User: The target is a bacterial DUF362 domain-containing protein: MEKEPVEVKIVTKCPPHGRCKMYSSVVWLIISTFRNVKISIIPSDFRGKDDPDGPCVIVNGEDIEPSNTIYVSGEDFINKLNAAGAIPYDGVSPDASVFDDIIEKCLE

The starting nanobody, numbered sequentially along its chain, is: EVKLVESGGGLVQPGGSLRLSCAASGSTLRFKSMGWYRQTPGKQRDLVADIIGKGDIDYGDSVKGRFTISRDNTKNTVYLQMNSLKPEDTAVYYCYGALRLDTVYWGQGTQVTVSS

This is the structural model for those sequences.
Amino acid sequence: MEKEPVEVKIVTKCPPHGRCKMYSSVVWLIISTFRNVKISIIPSDFRGKDDPDGPCVIVNGEDIEPSNTIYVSGEDFINKLNAAGAIPYDGVSPDASVFDDIIEKCLE
Amino acid sequence: EVKLVESGGGLVQPGGSLRLSCAASGSTLRFKSMGWYRQTPGKQRDLVADIIGKGDIDYGDSVKGRFTISRDNTKNTVYLQMNSLKPEDTAVYYCYGALRLDTVYWGQGTQVTVSS
Repeated sequence: MEKEPVEVKIVTKCPPHGRCKMYSSVVWLIISTFRNVKISIIPSDFRGKDDPDGPCVIVNGEDIEPSNTIYVSGEDFINKLNAAGAIPYDGVSPDASVFDDIIEKCLE
Repeated sequence: EVKLVESGGGLVQPGGSLRLSCAASGSTLRFKSMGWYRQTPGKQRDLVADIIGKGDIDYGDSVKGRFTISRDNTKNTVYLQMNSLKPEDTAVYYCYGALRLDTVYWGQGTQVTVSS
């Protein structure tokens, strides 16, 4: 098994709004679903030299490209995390619809 | 049948202004977000601006301070006021609207050309 956690960075605008809130809303769900994920929420002013300006979600140095071009969806999160080697807790099945329900509330 | 139709594109000199409009038809449901992307040939679409909910607005870095997005509170219509236009703003501008996270509609695009 891997020794290094999958690293997720959520880069936000300064101040955060819009998509920043959407992507930050699933932080608890991610760490409750995957045993080997480390998450940081980083305002754009403090981002690393190679990180893009927010709002974006970066997994092991690669941003998540939204499949619908607009918003990173639950399926986008799960596919990227799985591809990066994220491992669910025993008895936990990642569910894109649960992610989407949380994200959807931010569109209200 | 839901349709988004952009208007207001055209040719303008550098430093000029344009106002884009996008109106939805075929839906009585309010779009939860509306916004604009733009695309130049051979490149990916870039976010220009969007509005989520009642006024949570985001701008692309290259247009912040020059472009203003607004939305008609009574209908599914979104506007983009484009000031201080530069040749690099030349692109096809696409309107989008989201009824839900997974239910997104795109307009067919309107050309904006900034050239002397």

How does it sit?

Expert: Structures and outcomes here are all computed predictions, not measurements. The binder's CDR2 meets target His17, Gly18 and Arg19, with Asp50 forming a salt bridge to that arginine. CDR3 and the framework cover the target loop bearing Ile70 and Tyr71, while binder Lys32 and Leu101 reach the helix carrying target Glu104 and Leu107.

User: The first step swaps binder isoleucine 52 to leucine. Ile52 rests against target Gly18 and Leu107. What happens?

Expert: The swap is predicted to be tolerated, and the start remains the running best. Leucine keeps target Leu107 but loses Gly18, so similar hydrophobic bulk seems to serve equally well.

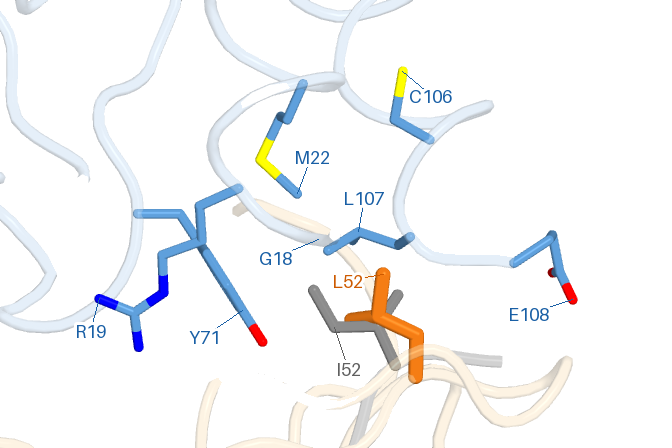
Isoleucine 52 to leucine near target Gly18 and Leu107, with the old side chain gray, the new orange and target residues blue. In every panel, a dashed line is a polar contact in that particular model; some don't hold up in repeat predictions, and the text doesn't count them.

User: What about isoleucine 52 to aspartate, tyrosine 59 to asparagine and leucine 99 to phenylalanine? The latter two only graze target Lys13 and Glu104, respectively.

Expert: The modelled interface deteriorates sharply, leaving no reliable pose. A charge beside target Leu107 may be costly, but the swaps cannot be separated.

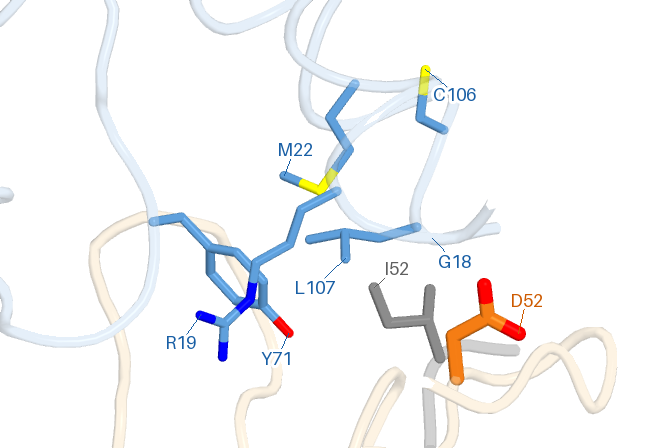
Isoleucine 52 to aspartate near target Gly18 and Leu107.

User: And lysine 32 to proline? Lys32 pairs with target Glu104 and leans on Leu107.

Expert: Predicted affinity hardly moves, so the running best stands. Proline still touches target Leu107, and a new salt bridge from binder Asp58 to target Arg19 may offset the lost one.

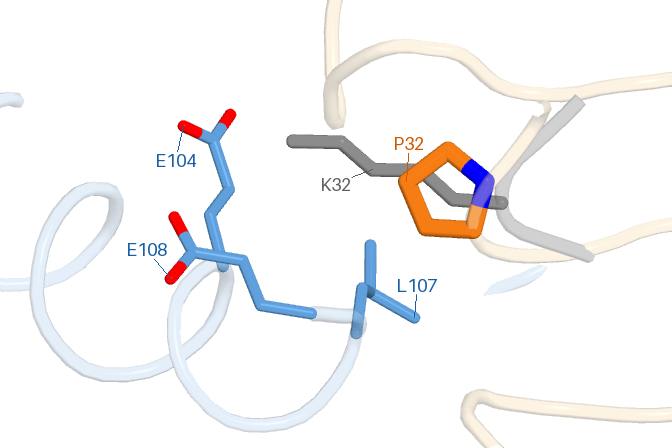
Lysine 32 to proline beside target Glu104 and Leu107.

User: Aspartate 56 to threonine? Asp56 touches target His17, hydrogen-bonds to Gly18's backbone and pairs with Lys21.

Expert: The modelled interaction is essentially unchanged, and the swap is not kept. Threonine retains only target His17, though binder Asp58 again picks up target Arg19. The aspartate's polar contacts look dispensable.

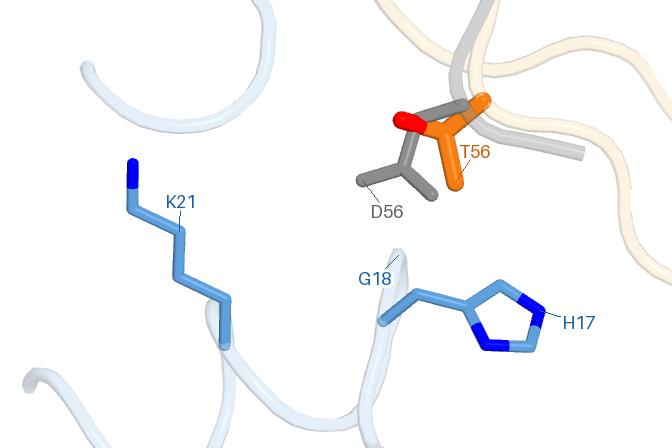
Aspartate 56 to threonine near target His17, Gly18 and Lys21.

User: Alanine 98 to leucine? Ala98 just brushes target Tyr71.

Expert: This is expected to enhance affinity greatly, and becomes the running best. Leucine lies against target Tyr71, as binder Ser33 and Ile52 now do, while binder Asp50 hydrogen-bonds to it. Enclosing that ring apparently outweighs losing salt bridges to target Glu104 and Lys21.

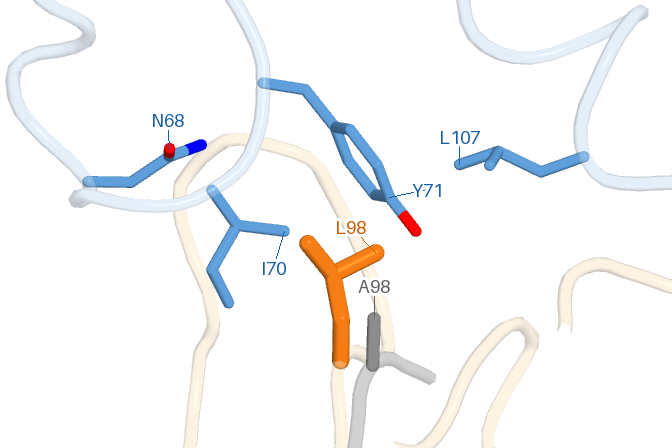
Alanine 98 to leucine beside target Ile70 and Tyr71.

User: Next come isoleucine 57 to leucine, aspartate 58 to glycine and tyrosine 59 to leucine. Ile57's backbone bonds to target His17; Asp58 touches His17 and pairs with target Lys13 and Arg19; Tyr59 grazes Lys13.

Expert: The modelled interaction gets much weaker. All three replacements merely skim target His17. Lost salt bridges or a floppier strand could contribute, though no swap is isolated.

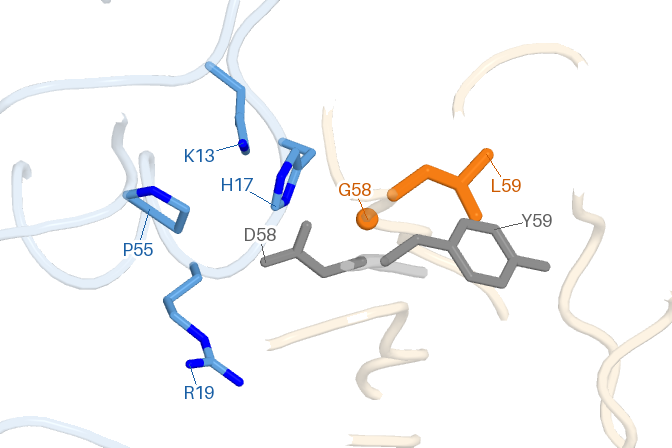
Aspartate 58 to glycine and tyrosine 59 to leucine near target Lys13, His17 and Arg19.

User: Isoleucine 52 to valine, tyrosine 96 to aspartate and leucine 98 to arginine? Ile52 now touches target Gly18, Met22, Tyr71 and Leu107, Tyr96 covers target Ile70, and Leu98 meets target Tyr71.

Expert: Together they are predicted to be severely damaging, and no dependable pose emerges. Plausibly, charges suit this hydrophobic patch poorly.

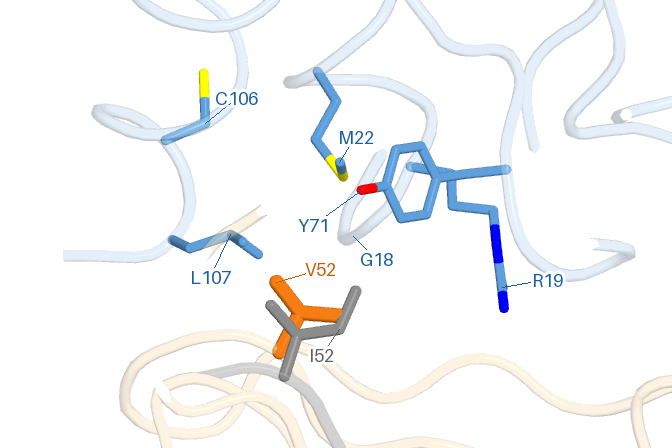
Isoleucine 52 to valine near target Met22, Tyr71 and Leu107.

User: Leucine 29 to phenylalanine, leucine 98 to alanine and threonine 103 to leucine? Only Leu98 has a steady partner, target Tyr71.

Expert: Expect a large drop in affinity. Alanine scarcely reaches target Tyr71, and the other two stay off the interface. Undoing the earlier leucine gain is the likeliest cause.

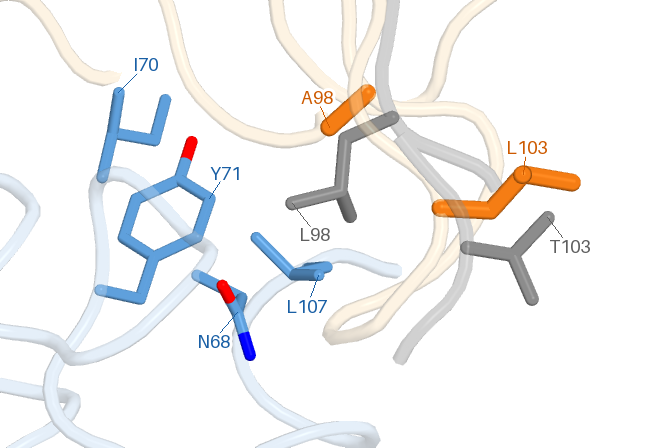
Leucine 98 to alanine and threonine 103 to leucine, with target Ile70 and Tyr71.

User: Isoleucine 52 to tyrosine, lysine 54 to asparagine and aspartate 58 to serine? Ile52 lies between target Gly18, Met22, Tyr71 and Leu107, Lys54 grazes target Glu108, and Asp58 pairs with target Lys13 and Arg19.

Expert: The modelled interface improves, and all three join Leu98 in the running best. Tyr52 keeps the packing and adds a hydrogen bond to target Arg19's backbone. Asn54 bonds to the backbone of target Cys106 and Leu107, while Ser58 gives up the salt bridges. The new bonds may explain the gain, but no single swap can be credited.

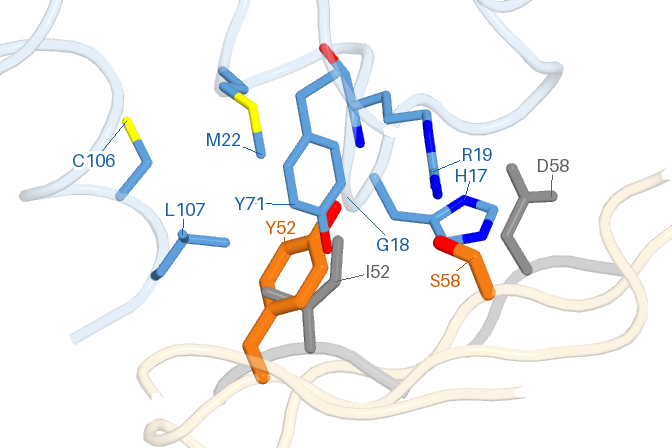
Isoleucine 52 to tyrosine and aspartate 58 to serine near target His17, Arg19 and Met22.

User: Leucine 101 to threonine? Leu101 nestles among target Tyr71, Ser73, Asp100, Ile103 and Glu104, with backbone bonds to target Asn68 and Glu104.

Expert: The modelled interaction becomes far weaker. Threonine makes no lasting contact, and binder Ser33 loses target Tyr71. It is probably too short and polar for this pocket.

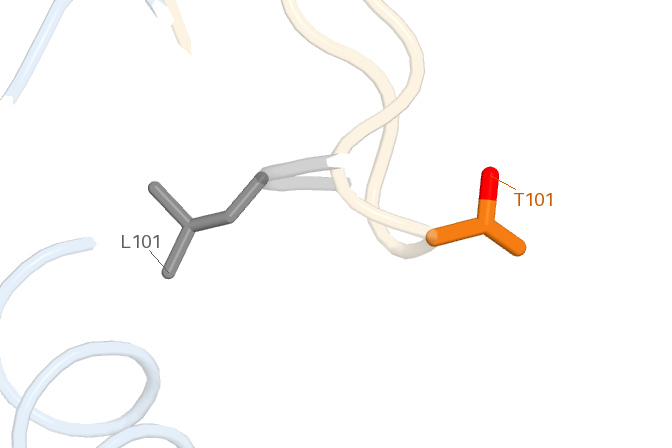
Leucine 101 to threonine, with the old binder laid onto the new pose and no target residue close enough to draw.

User: Aspartate 50 to asparagine, aspartate 56 to alanine and tyrosine 59 to threonine? Asp50 holds target Arg19 and Tyr71, Asp56 grazes target Lys21, and Tyr59 now has no steady partner.

Expert: The set is predicted to be very damaging, with no trustworthy pose. Neutralizing Asp50 is a suspect, since asparagine cannot form its salt bridge.

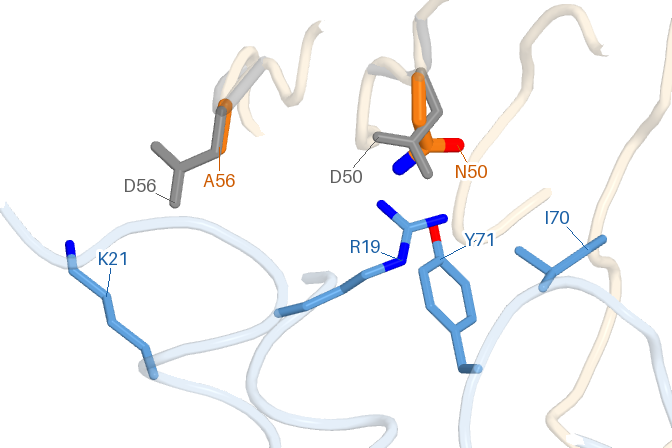
Aspartate 50 to asparagine and aspartate 56 to alanine, laid onto the earlier pose near target Arg19, Lys21 and Tyr71.

User: Aspartate 50 to tryptophan, tyrosine 96 to isoleucine and arginine 100 to glutamate? Asp50 pairs with target Arg19, Tyr96 touches target Ile70 and Tyr71, and Arg100 pairs with target Asp101 and Glu104.

Expert: These are expected to reduce affinity drastically, and no convincing pose remains. Tryptophan could crowd the interface, and glutamate would face like charges; their shares are unknown.

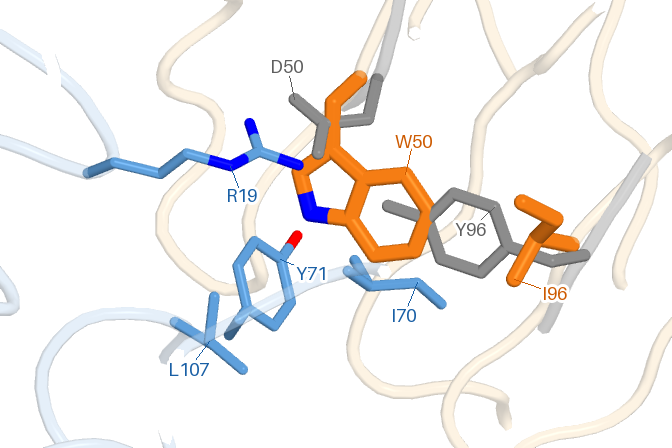
Tyrosine 96 to isoleucine and aspartate 50 to tryptophan, laid onto the earlier pose near target Arg19, Ile70 and Tyr71.

User: Aspartate 50 to glutamate, leucine 98 to glutamine and leucine 101 to glutamate? All three old residues contact target Tyr71.

Expert: The modelled interface deteriorates badly. Glu50 keeps the bridge to target Arg19 but loses the bond to Tyr71, which Gln98 still touches. Glu101 sits near target Asp100 and Glu104, so repulsion may contribute.

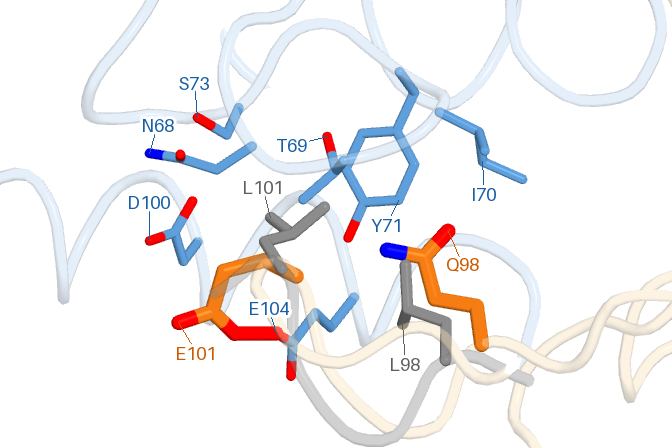
Leucine 101 to glutamate and leucine 98 to glutamine near target Tyr71, Asp100 and Glu104.

User: What about tyrosine 59 to asparagine alone, where Tyr59 has no steady target contact?

Expert: The modelled interaction gets weaker. Asparagine has no partner either, so contacts do not explain it. Perhaps tyrosine supports the nanobody's own structure.

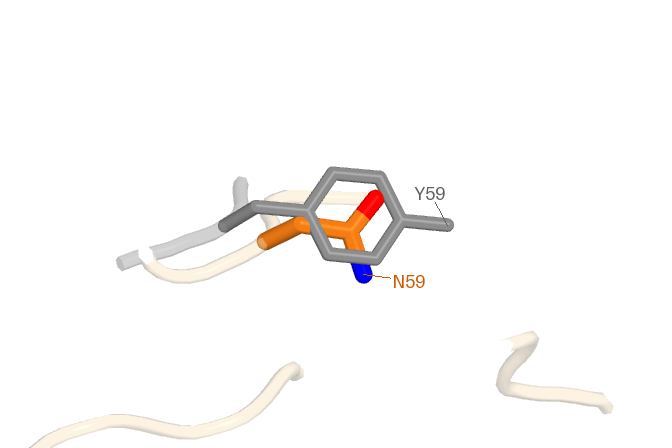
Tyrosine 59 to asparagine, with no target residue close enough to draw.

User: Leucine 101 to tyrosine, in the pocket between target Tyr71 and Ile103?

Expert: That is expected to reduce affinity steeply. Tyrosine touches target Tyr71 and Asp100 but loses Ser73, Ile103 and Glu104. The flat ring seems a poor fit for leucine's space.

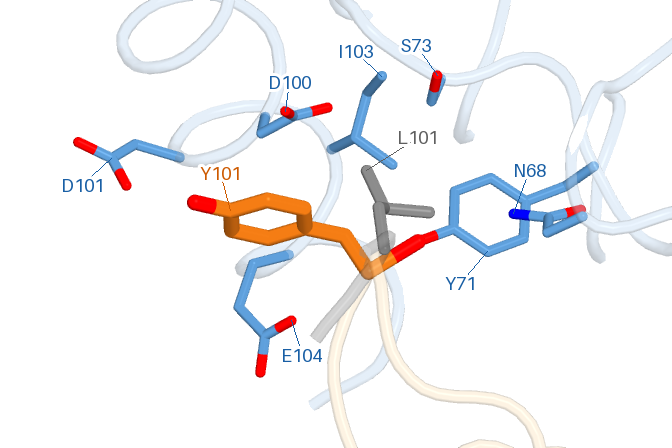
Leucine 101 to tyrosine near target Tyr71, Asp100 and Ile103.

User: And leucine 101 to asparagine, in that same pocket?

Expert: A heavy loss of affinity is predicted. Like threonine, asparagine has no stable contact. It roughly shares leucine's shape, suggesting that hydrophobicity matters too.

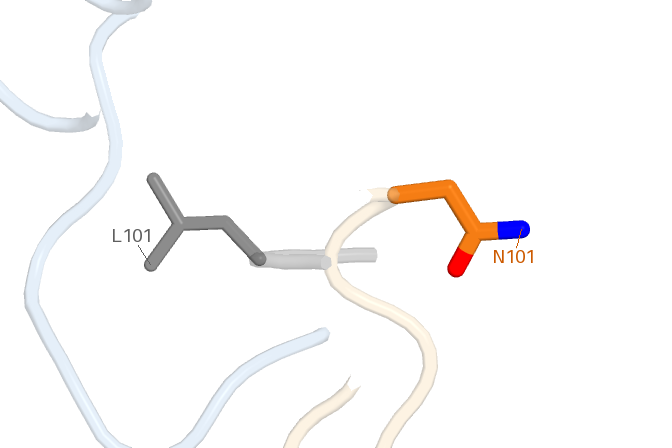
Leucine 101 to asparagine, with the old binder laid onto the new pose and no target residue close enough to draw.

User: Aspartate 50 to glycine, asparagine 54 to lysine and tyrosine 96 to tryptophan? Asp50 holds target Arg19, Asn54 bonds to target Cys106 and Leu107, and Tyr96 meets target Ile70 and Tyr71.

Expert: The combination is predicted to be highly damaging, without a credible pose. Each swap could remove a polar contact, so the cause is unresolved.

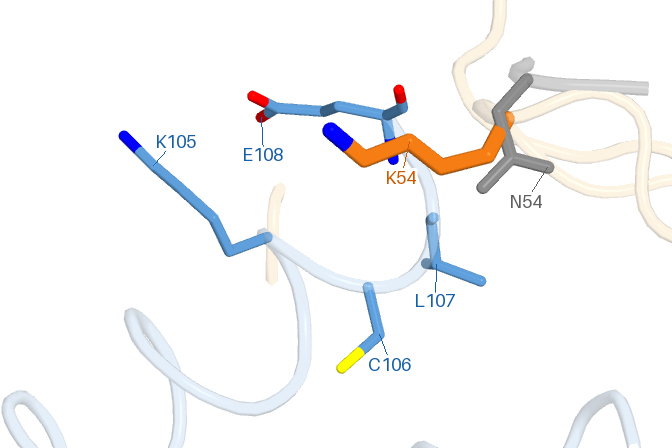
Asparagine 54 to lysine, laid onto the earlier pose beside target Cys106 and Leu107.

User: Lysine 32 to tyrosine? Lys32 now lies along target Glu104 and Leu107 and pairs with Glu108.

Expert: The modelled interaction gets much weaker. Tyrosine keeps the packing but not the salt bridge, and binder Tyr52 loses its bond to target Arg19. Since proline was tolerated in the starting design, bulk may matter more than lost charge.

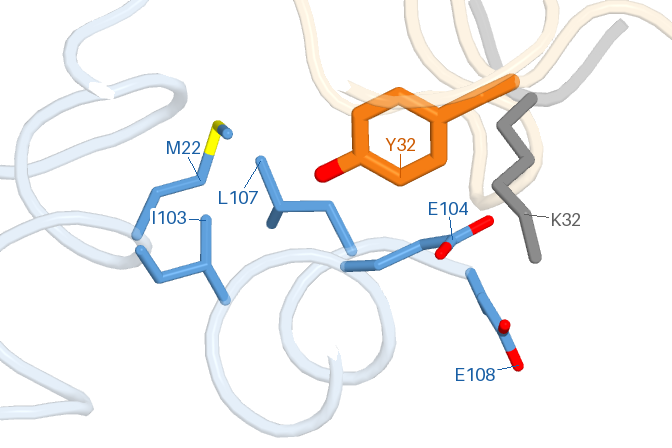
Lysine 32 to tyrosine beside target Glu104, Leu107 and Glu108.

User: Which design comes out best overall, and what does this target want?

Expert: The one carrying Tyr52, Asn54, Ser58 and Leu98, with a confidently modelled interface and far stronger predicted binding than the start: EVKLVESGGGLVQPGGSLRLSCAASGSTLRFKSMGWYRQTPGKQRDLVADIYGNGDISYGDSVKGRFTISRDNTKNTVYLQMNSLKPEDTAVYYCYGLLRLDTVYWGQGTQVTVSS

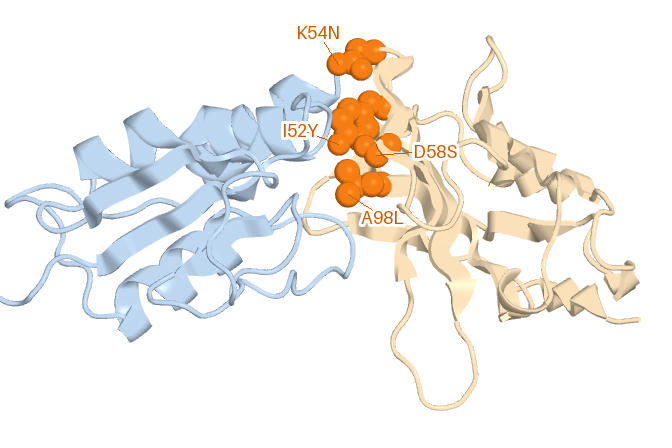
The final complex, target pale blue and binder pale orange, with side chains that differ from the start as orange spheres.

The predictions favor surrounding target Tyr71 with hydrophobic side chains, most clearly leucines at binder positions 98 and 101. They also favor keeping Asp50 against target Arg19, Tyr96 over target Ile70 and Arg100 facing the acidic helix, with Tyr52 and Asn54 bonding to the target's backbone, though these choices were only tested in groups.

They disfavor polar, acidic or aromatic replacements for binder Leu101, shrinking Leu98, a bulky ring at position 32, and asparagine in place of Tyr59, even though that residue makes no steady target contact.